The target is DNA starvation/stationary phase protection protein from Bacillota: MKKLNTYLANLAFGNVKLHNLHWNLEGSQFKQVHEYLEVLYDEGFAYLDEVAELLKMQGITPLSSMKEYVAETTLSDLEQRSFTDREAIELALEYVKEMNEFALDVRKAADEEGNFYVANMMEDHSTAYLKHKWFLSSMLKNLK

The starting antibody Fv, numbered sequentially along its heavy (H:) and light (L:) chains, is: VH: QITLKESGPTLVKPTQTLTLTCTVSGFSEGLFRDHWIRQPPGKALEWLGVIDGNGHPYYNAAFMSRLTITKDNSKNQVVLTMNNMDPVDTATYYCARIDLVYEENAYWGQGTLVTVSS VL: DIQMTQSPSSLSASVGDRVTITCKASQDIFLELAWYQQKPGKAPKLLIYDANERVTGVPDRFSGSGYGTDFTFTISSLQPEDIATYFCQQDTQYAWTFGQGTKLEIK

Backbone model:
């Protein structure tokens, strides 16, 4: 369950990273990158609530402050700057792959404990991350 | 161009601690993961563990009680420490750096043979 | 723990032959499979990633296919320099696992 709280911190921290990319995207001729980043952070915010509530339902206090999220996250911070379409897609792809790997690690620990609710949630999140990996990789390949 | 080179002792006695250093040259920007893999003579590759750019390691459960992987970004070095060596640990040890975004970019060292015998 | 079962364990073929090696995962790994070539005394060399994507500079005769649990590696026309051991490898999680390898020889 400590891993699930770390995953919660990663969702919160990653949401800020995705907004940084969304706000500071420059030179985009295609609404696709801007709107896809919005899909990612909206989904991440929904996952944040789901994970926090699942922790509460299982009697565990969710990390609930920015200080805790910064201290617990395993993600690297993203400095504010301008991003090209290529850079934004690259960074979003890094985020999605890191989140998928971490979600699967949480799923493994939950399986070993017989915690079906956590395992099922992580499986659902991993399915979404794999689809995003496919889309982002395709966007990167087709970018001129 | 990124290159990797493993260095350390080639002969270790049983029960001793092995320390191997992977030195990375020609660093480029990106999110990388650094792995340690070994190959006993005539046998399949065996994954030992990985360390990410932030220094968070993950280990093969079969070895985790004996393994430590650390990273010194200022020296571009990744260090494997393996305690309580046994003759069955005789293998060629490789380090590898994998680009998380551009997956075709996999960089392997040449490997170093470590023999464990009394 | 995801196990990779590779077959055959060894293979002899003639120059120009089509060679096929298979790899089966113990659970669904989507497309997260790589194929490596290892020549004697050398480090493994990545040929195929994401099941079917050829690394830049790898000859067109090398290809991969598959999805989920069943994967295939093909050399369409075997060349003398293709003598090596070939491995599949999954990377869906932090831990890698490798197939046991296929030793390829030319008659």
């Amino acid at each position: 369950m400590k891993k699930l709280n770390t995953y919660l911190a990663n969702l919160a921290f990653g949401n800020v990273k995705l907004h940084n990319l969304h706000w500071n995207l420059e030179g985009s001729q295609f609404k696709q990158v801007h709107e896809y980043l919005e899909v990612l952070y909206d989904e991440g915010f929904a996952y944040l609530d789901e994970v926090a509530e699942l922790l509460k339902m299982q009697g565990i206090t969710p990390l609930s402050s920015m200080k805790e999220y910064v201290a617990e996250t395993t993600l690297s911070d993203l400095e504010q700057r301008s991003f090209t379409d290529r850079e934004a897609i690259e960074l979003a792809l890094e985020y999605v792959k890191e989140m998928n790997e971490f979600a699967l690690d949480v799923r493994k620990a939950a399986d070993e404990e017989g915690n079906f609710y956590v395992a099922n949630m992580m499986e659902d999140h991993s399915t979404a991350y794999l689809k995003h990996k496919w889309f982002l990789s395709s966007m990167l390949k087709n970018l001129k | 161009q990124i290159t990797l080179k493993e260095s350390g002792p080639t002969l270790v006695k049983p029960t001793q601690t092995l320390t191997l250093t992977c030195t990375v040259s020609g660093f480029s920007e990106g999110l990388f993961r650094d792995h340690w893999i070994r190959q006993p003579p005539g046998k399949a590759l065996e994954w030992l563990g990985v360390i990410d750019g932030n220094g968070h390691p993950y280990y093969n459960a079969a070895f985790m009680s004996r393994l430590t992987i650390t990273k010194d970004n200022s020296k571009n070095q990744v260090v494997l420490t393996m305690n309580n060596m046994d003759p069955v640990d005789t293998a060629t040890y490789y380090c590898a750096r994998i680009d998380l975004v551009y997956e075709e970019n996999a960089y392997w060292g040449q490997g170093t043979l470590v023999t464990v015998s009394s | 723990d995801i196990q990779m079962t590779q077959s055959p364990s060894s293979l002899s073929a003639s120059v120009g032959d089509r060679v096929t090696i298979t790899c089966k995962a113990s659970q669904d790994i989507f497309l997260e499979l790589a194929w490596y070539q290892q020549k004697p005394g050398k480090a493994p060399k990545l040929l195929i990633y994401d099941a079917n994507e050829r690394v830049t500079g790898v000859p067109d005769r090398f290809s991969g296919s598959g999805y989920g649990t069943d994967f295939t590696f093909t050399i369409s026309s075997l060349q003398p320099e293709d003598i090596a051991t070939y491995f599949c490898q999954q990377d869906t999680q932090y831990a890698w696992t490798f197939g046991q390898g296929t030793k390829l020889e030319i008659k």

All structures and binding effects here are computed predictions, and none has been measured.

If the binder takes on H:p.Arg33Phe, its engagement with the target will likely be severely impaired. In the starting design, our template, H:Arg33 of CDR-H1 forms a salt bridge with target Glu101. Phenylalanine offers that carboxylate neither a charge nor a hydrogen bond, which may be why the mutant cannot be placed reliably on the target.

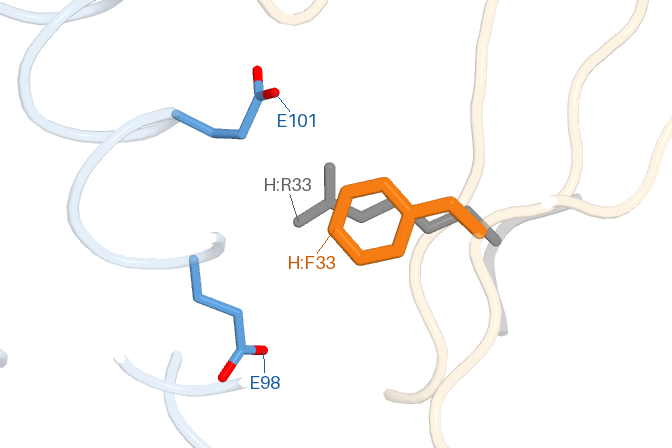
H:p.Arg33Phe, with the old side chain in gray, the new one in orange, and target Glu98 and Glu101 in blue. Dashes in these pictures mark polar contacts in a single prediction; the text goes by what most predictions agree on, which may be fewer bonds.

The H:p.Tyr58Trp + H:p.Glu103Tyr mutant is predicted to be much less able to bind. H:Tyr58 in CDR-H2 has no consistent partner in the template, whereas H:Glu103 in CDR-H3 pairs with target Lys97 and Lys133. I suspect the lost charge, but the substitutions come together and the modelled complex is too uncertain to separate them.

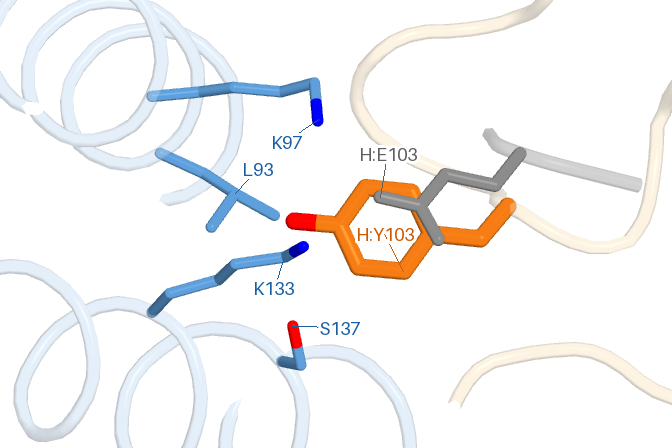
H:p.Glu103Tyr with target Leu93, Lys97, Lys133 and Ser137.

When H:p.Arg33Gln + L:p.Glu32Met is introduced, the computed complex is far weaker. In the template, H:Arg33 pairs with target Glu101, and L:Glu32 of CDR-L1 with target Lys133. Both replacements are flexible but neutral, so neither can sustain a salt bridge, and no convincing binding mode emerges. Either loss could be responsible.

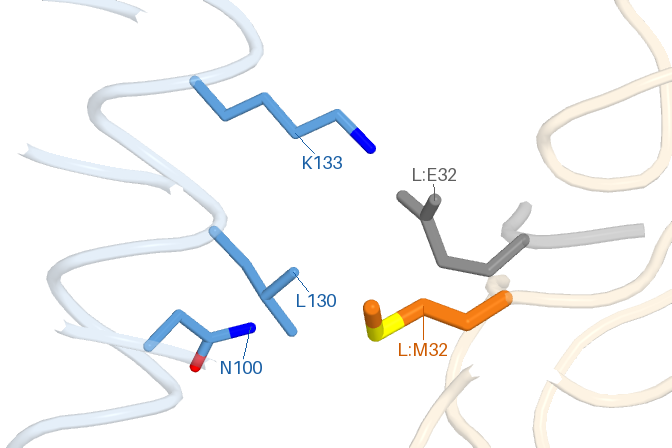
L:p.Glu32Met with target Asn100, Leu130 and Lys133.

The binder bearing L:p.Glu32Ile is expected to stick to the target far worse than the template. This time the light-chain glutamate goes on its own, and the docking is again uncertain. A branched hydrocarbon presumably makes a poor neighbour for the ammonium group of target Lys133, which the carboxylate helps to neutralize.

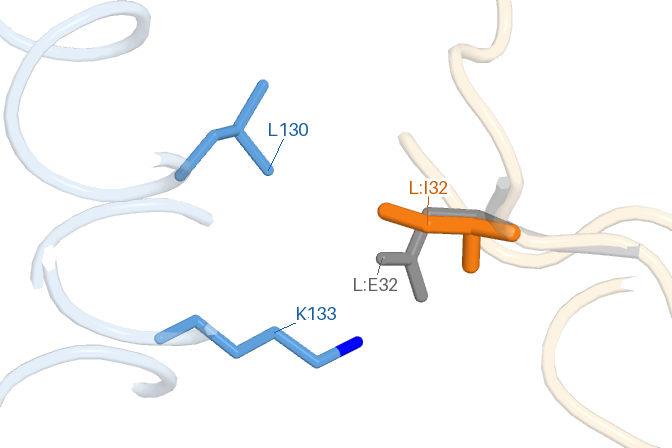
L:p.Glu32Ile laid onto the template's pose, with target Leu130 and Lys133.

The predicted outcome of H:p.Leu31Ser is a strong stabilization of the complex. H:Leu31 in CDR-H1 rests against target Glu94 and Glu98, a greasy side chain on an acidic stretch of helix. Serine gives up the Glu98 contact but stays against Glu94 and hydrogen-bonds to it, suggesting that this surface prefers a hydrogen-bond donor. This mutant becomes the template.

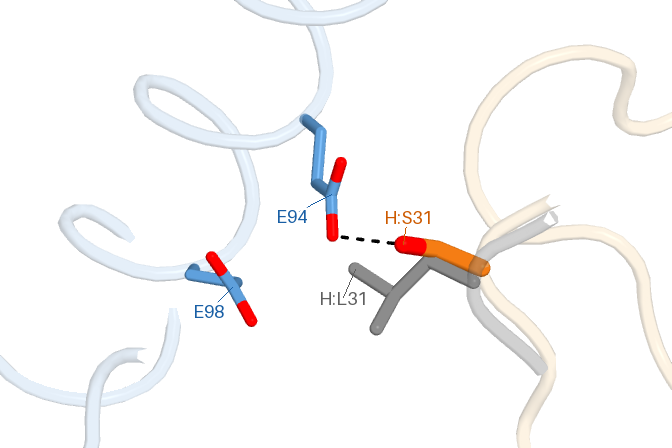
H:p.Leu31Ser with target Glu94 and Glu98.

If the binder takes on L:p.Asp50Trp, its hold on the target is expected to suffer badly. L:Asp50 in CDR-L2 joins L:Glu32 and H:Glu103 in an acidic cluster around target Lys133. Tryptophan removes a charge from that cluster and adds a large ring. With no dependable geometry for the mutant, I cannot tell whether charge or crowding matters more.

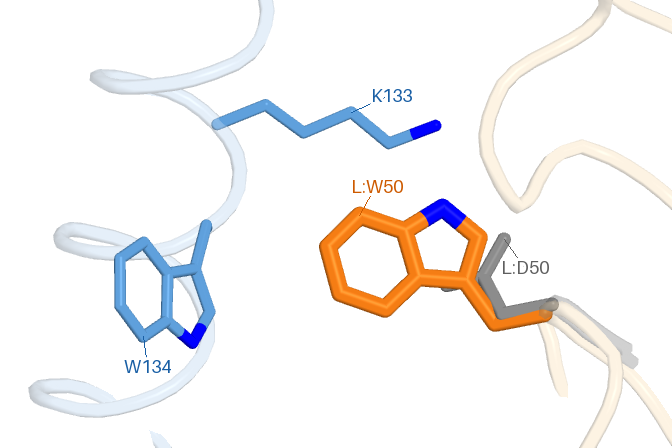
L:p.Asp50Trp with target Lys133 and Trp134.

The H:p.Ser31Phe + H:p.Val101Leu combination is predicted to leave the binder far less able to engage the target. Phenylalanine cannot keep the serine's hydrogen bond to target Glu94, and leucine changes the shape of CDR-H3 where H:Val101 nestles against target Glu90 and Glu94. The mutant settles into no clear orientation, and the blame could lie with either substitution or both.

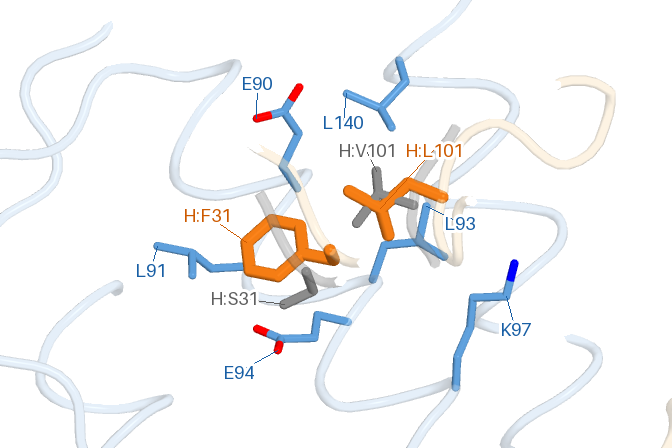
H:p.Ser31Phe + H:p.Val101Leu with target Glu90, Leu91, Leu93, Glu94, Lys97 and Leu140.

When L:p.Glu32Asn is introduced, the modelled complex is much weaker. Asparagine is polar, but it is shorter than glutamate and uncharged, so the salt bridge to target Lys133 is lost, and the binder's placement becomes unreliable. Polarity alone seems insufficient here.

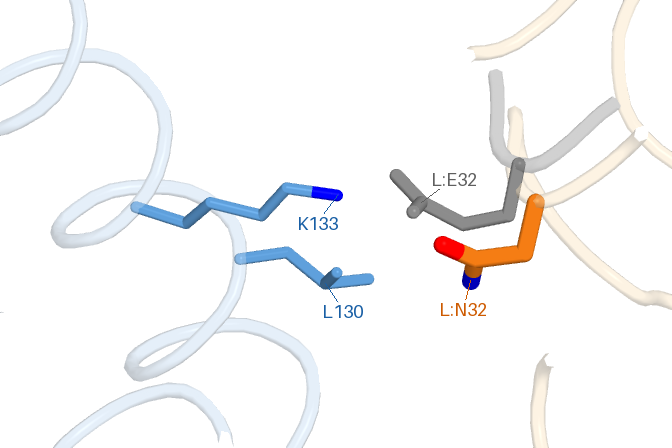
L:p.Glu32Asn with target Leu130 and Lys133.

The binder bearing H:p.Arg33Tyr is predicted to hold the target far less well than the template does. Where arginine makes its salt bridge to target Glu101, tyrosine only grazes that residue and Glu98. A ring fares poorly here with or without a hydroxyl, which points to a need for arginine's charge and reach.

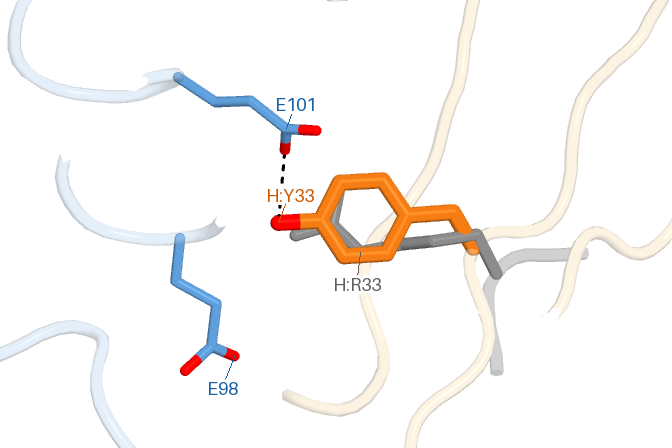
H:p.Arg33Tyr with target Glu98 and Glu101.

The computed effect of L:p.Glu32Val is to destabilize the complex severely. Valine loses the interaction with target Lys133 and merely brushes target Leu130. So slight a hydrophobic contact apparently cannot repay the loss of an ion pair, and the template keeps its glutamate.

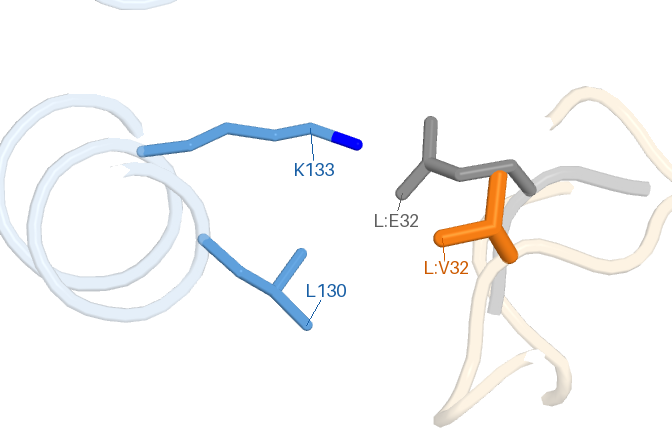
L:p.Glu32Val with target Leu130 and Lys133.

If the binder takes on H:p.Ser31Tyr + H:p.Asp52Arg, its engagement with the target is expected to improve. H:Tyr31 trades the serine's hydrogen bond to target Glu94 for one to Glu90, and lies against Glu90, Leu91 and Glu94 along the helix. In CDR-H2, H:Asp52 has no lasting contact, and the arginine only just reaches target Thr74. The contacts point to the tyrosine, which keeps a hydroxyl while adding packing surface, but the charge reversal could also help near an acidic surface, and neither is tested alone. Both pass into the template.

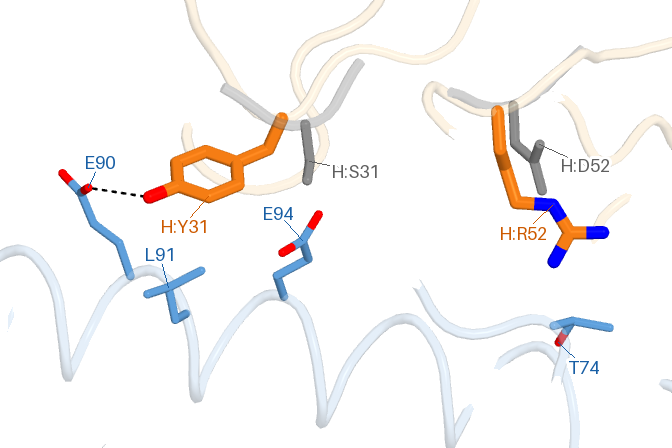
H:p.Ser31Tyr + H:p.Asp52Arg with target Thr74, Glu90, Leu91 and Glu94.

The H:p.Arg33Tyr + H:p.Tyr102Ala mutant is computed to be a far poorer binder. In the template, H:Tyr102 of CDR-H3 hydrogen-bonds to target Arg86 and Glu90 and leans on Glu90 and Leu140, a job beyond alanine's methyl group. The salt bridge from H:Arg33 to target Glu101 goes too, and no credible arrangement remains. Since H:p.Arg33Tyr is very damaging by itself, the alanine's own cost is unknown.

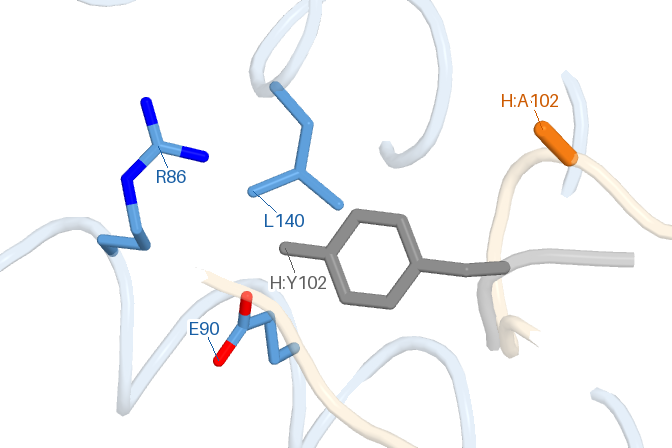
H:p.Tyr102Ala with target Arg86, Glu90 and Leu140.

When H:p.Val101Glu is introduced, the predicted complex is weaker by a wide margin. The valine sits against target Glu90 and Glu94, so a glutamate in its place would bring like charges together. Repulsion is the natural reading, although the mutant's position is too poorly defined to show it.

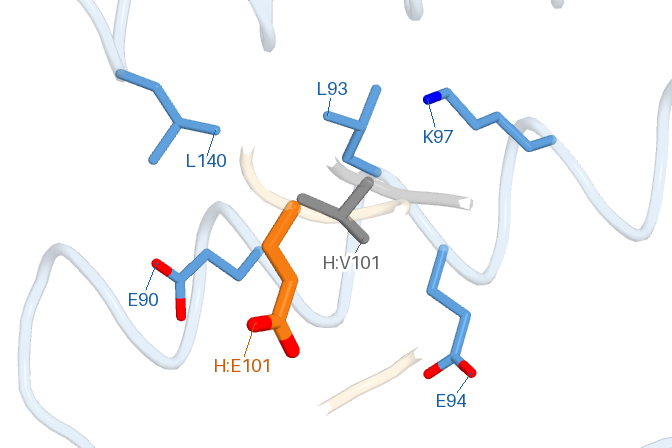
H:p.Val101Glu with target Glu90, Leu93, Glu94, Lys97 and Leu140.

The binder bearing L:p.Thr92Leu is expected to stick to the target better than the template. L:Thr92 in CDR-L3 makes only glancing contact with target Glu101 and Leu104, whereas leucine settles against Leu104. The longer, nonpolar side chain probably buries some hydrophobic surface without sacrificing a useful polar interaction. The template takes up this substitution.

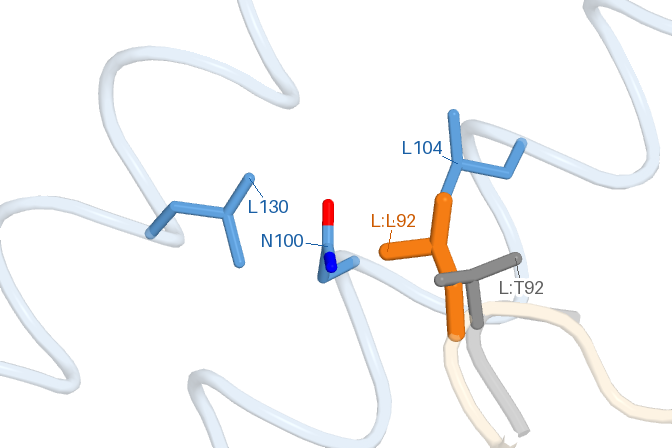
L:p.Thr92Leu with target Asn100, Leu104 and Leu130.

The modelled outcome of H:p.Leu100Val is a complex of about the same stability. H:Leu100 in CDR-H3 lies against target Glu94 and Lys97 and makes a backbone hydrogen bond to Lys97. Valine retains only the packing with Lys97, so the contacts do not explain why it costs so little. With nothing clearly gained, the template keeps leucine.

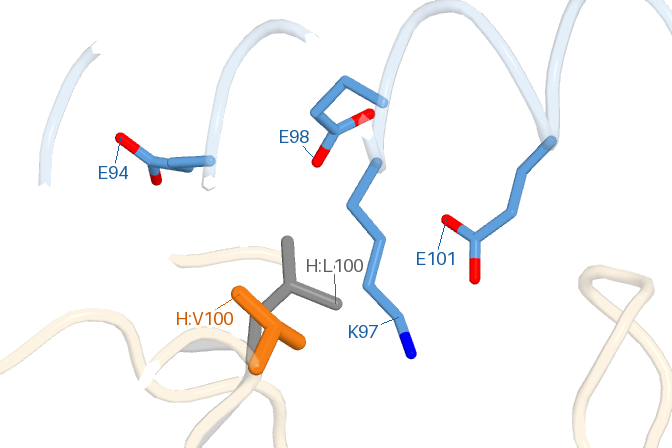
H:p.Leu100Val with target Glu94, Lys97, Glu98 and Glu101.

The best design of the series carries H:p.Leu31Tyr + H:p.Asp52Arg + L:p.Thr92Leu relative to the start. It is predicted to bind far better than the starting design, and its interface is modelled with confidence. Its sequence is: VH: QITLKESGPTLVKPTQTLTLTCTVSGFSEGYFRDHWIRQPPGKALEWLGVIRGNGHPYYNAAFMSRLTITKDNSKNQVVLTMNNMDPVDTATYYCARIDLVYEENAYWGQGTLVTVSS VL: DIQMTQSPSSLSASVGDRVTITCKASQDIFLELAWYQQKPGKAPKLLIYDANERVTGVPDRFSGSGYGTDFTFTISSLQPEDIATYFCQQDLQYAWTFGQGTKLEIK

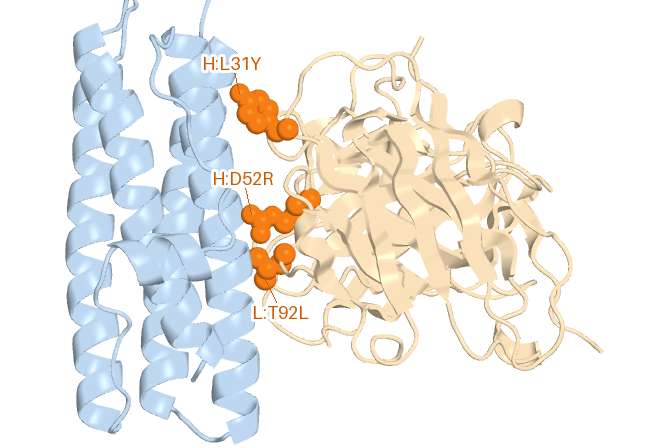
The whole final complex, with the target in pale blue, the binder in pale orange, and the side chains that differ from the start as orange spheres.

Above all, the predictions favor a binder that matches the charges on this largely helical surface. The clearest cases are arginine at H:33, facing target Glu101, and the carboxylates of L:Glu32 and L:Asp50, facing target Lys133. H:Glu103 joins that acidic cluster and also reaches target Lys97, though its contribution is never isolated. The final model has further salt bridges, untested by substitution, from L:Glu53 to target Lys141 and from framework residue L:Asp1 to target Lys108.

Around target Glu90 and Glu94, the favored side chains are neutral ones that pack or donate hydrogen bonds: a hydroxyl-bearing residue at H:31, tyrosine in the best design, alongside H:Val101 and H:Tyr102. Leucine at L:92 suits target Leu104, while H:100 accepts leucine or valine. In the final model, CDR-H2 adds hydrogen bonds of unknown individual worth, from H:Arg52 and H:Asn54 to the backbone of target loop residue Thr74, and from H:Tyr58 to target Asp105.

The predictions argue against replacing H:Arg33, L:Glu32 or L:Asp50 with neutral side chains, and against placing an acid at H:101 among the target's glutamates. They favor keeping the ion pairs intact and adding hydrogen bonds or hydrophobic packing around them.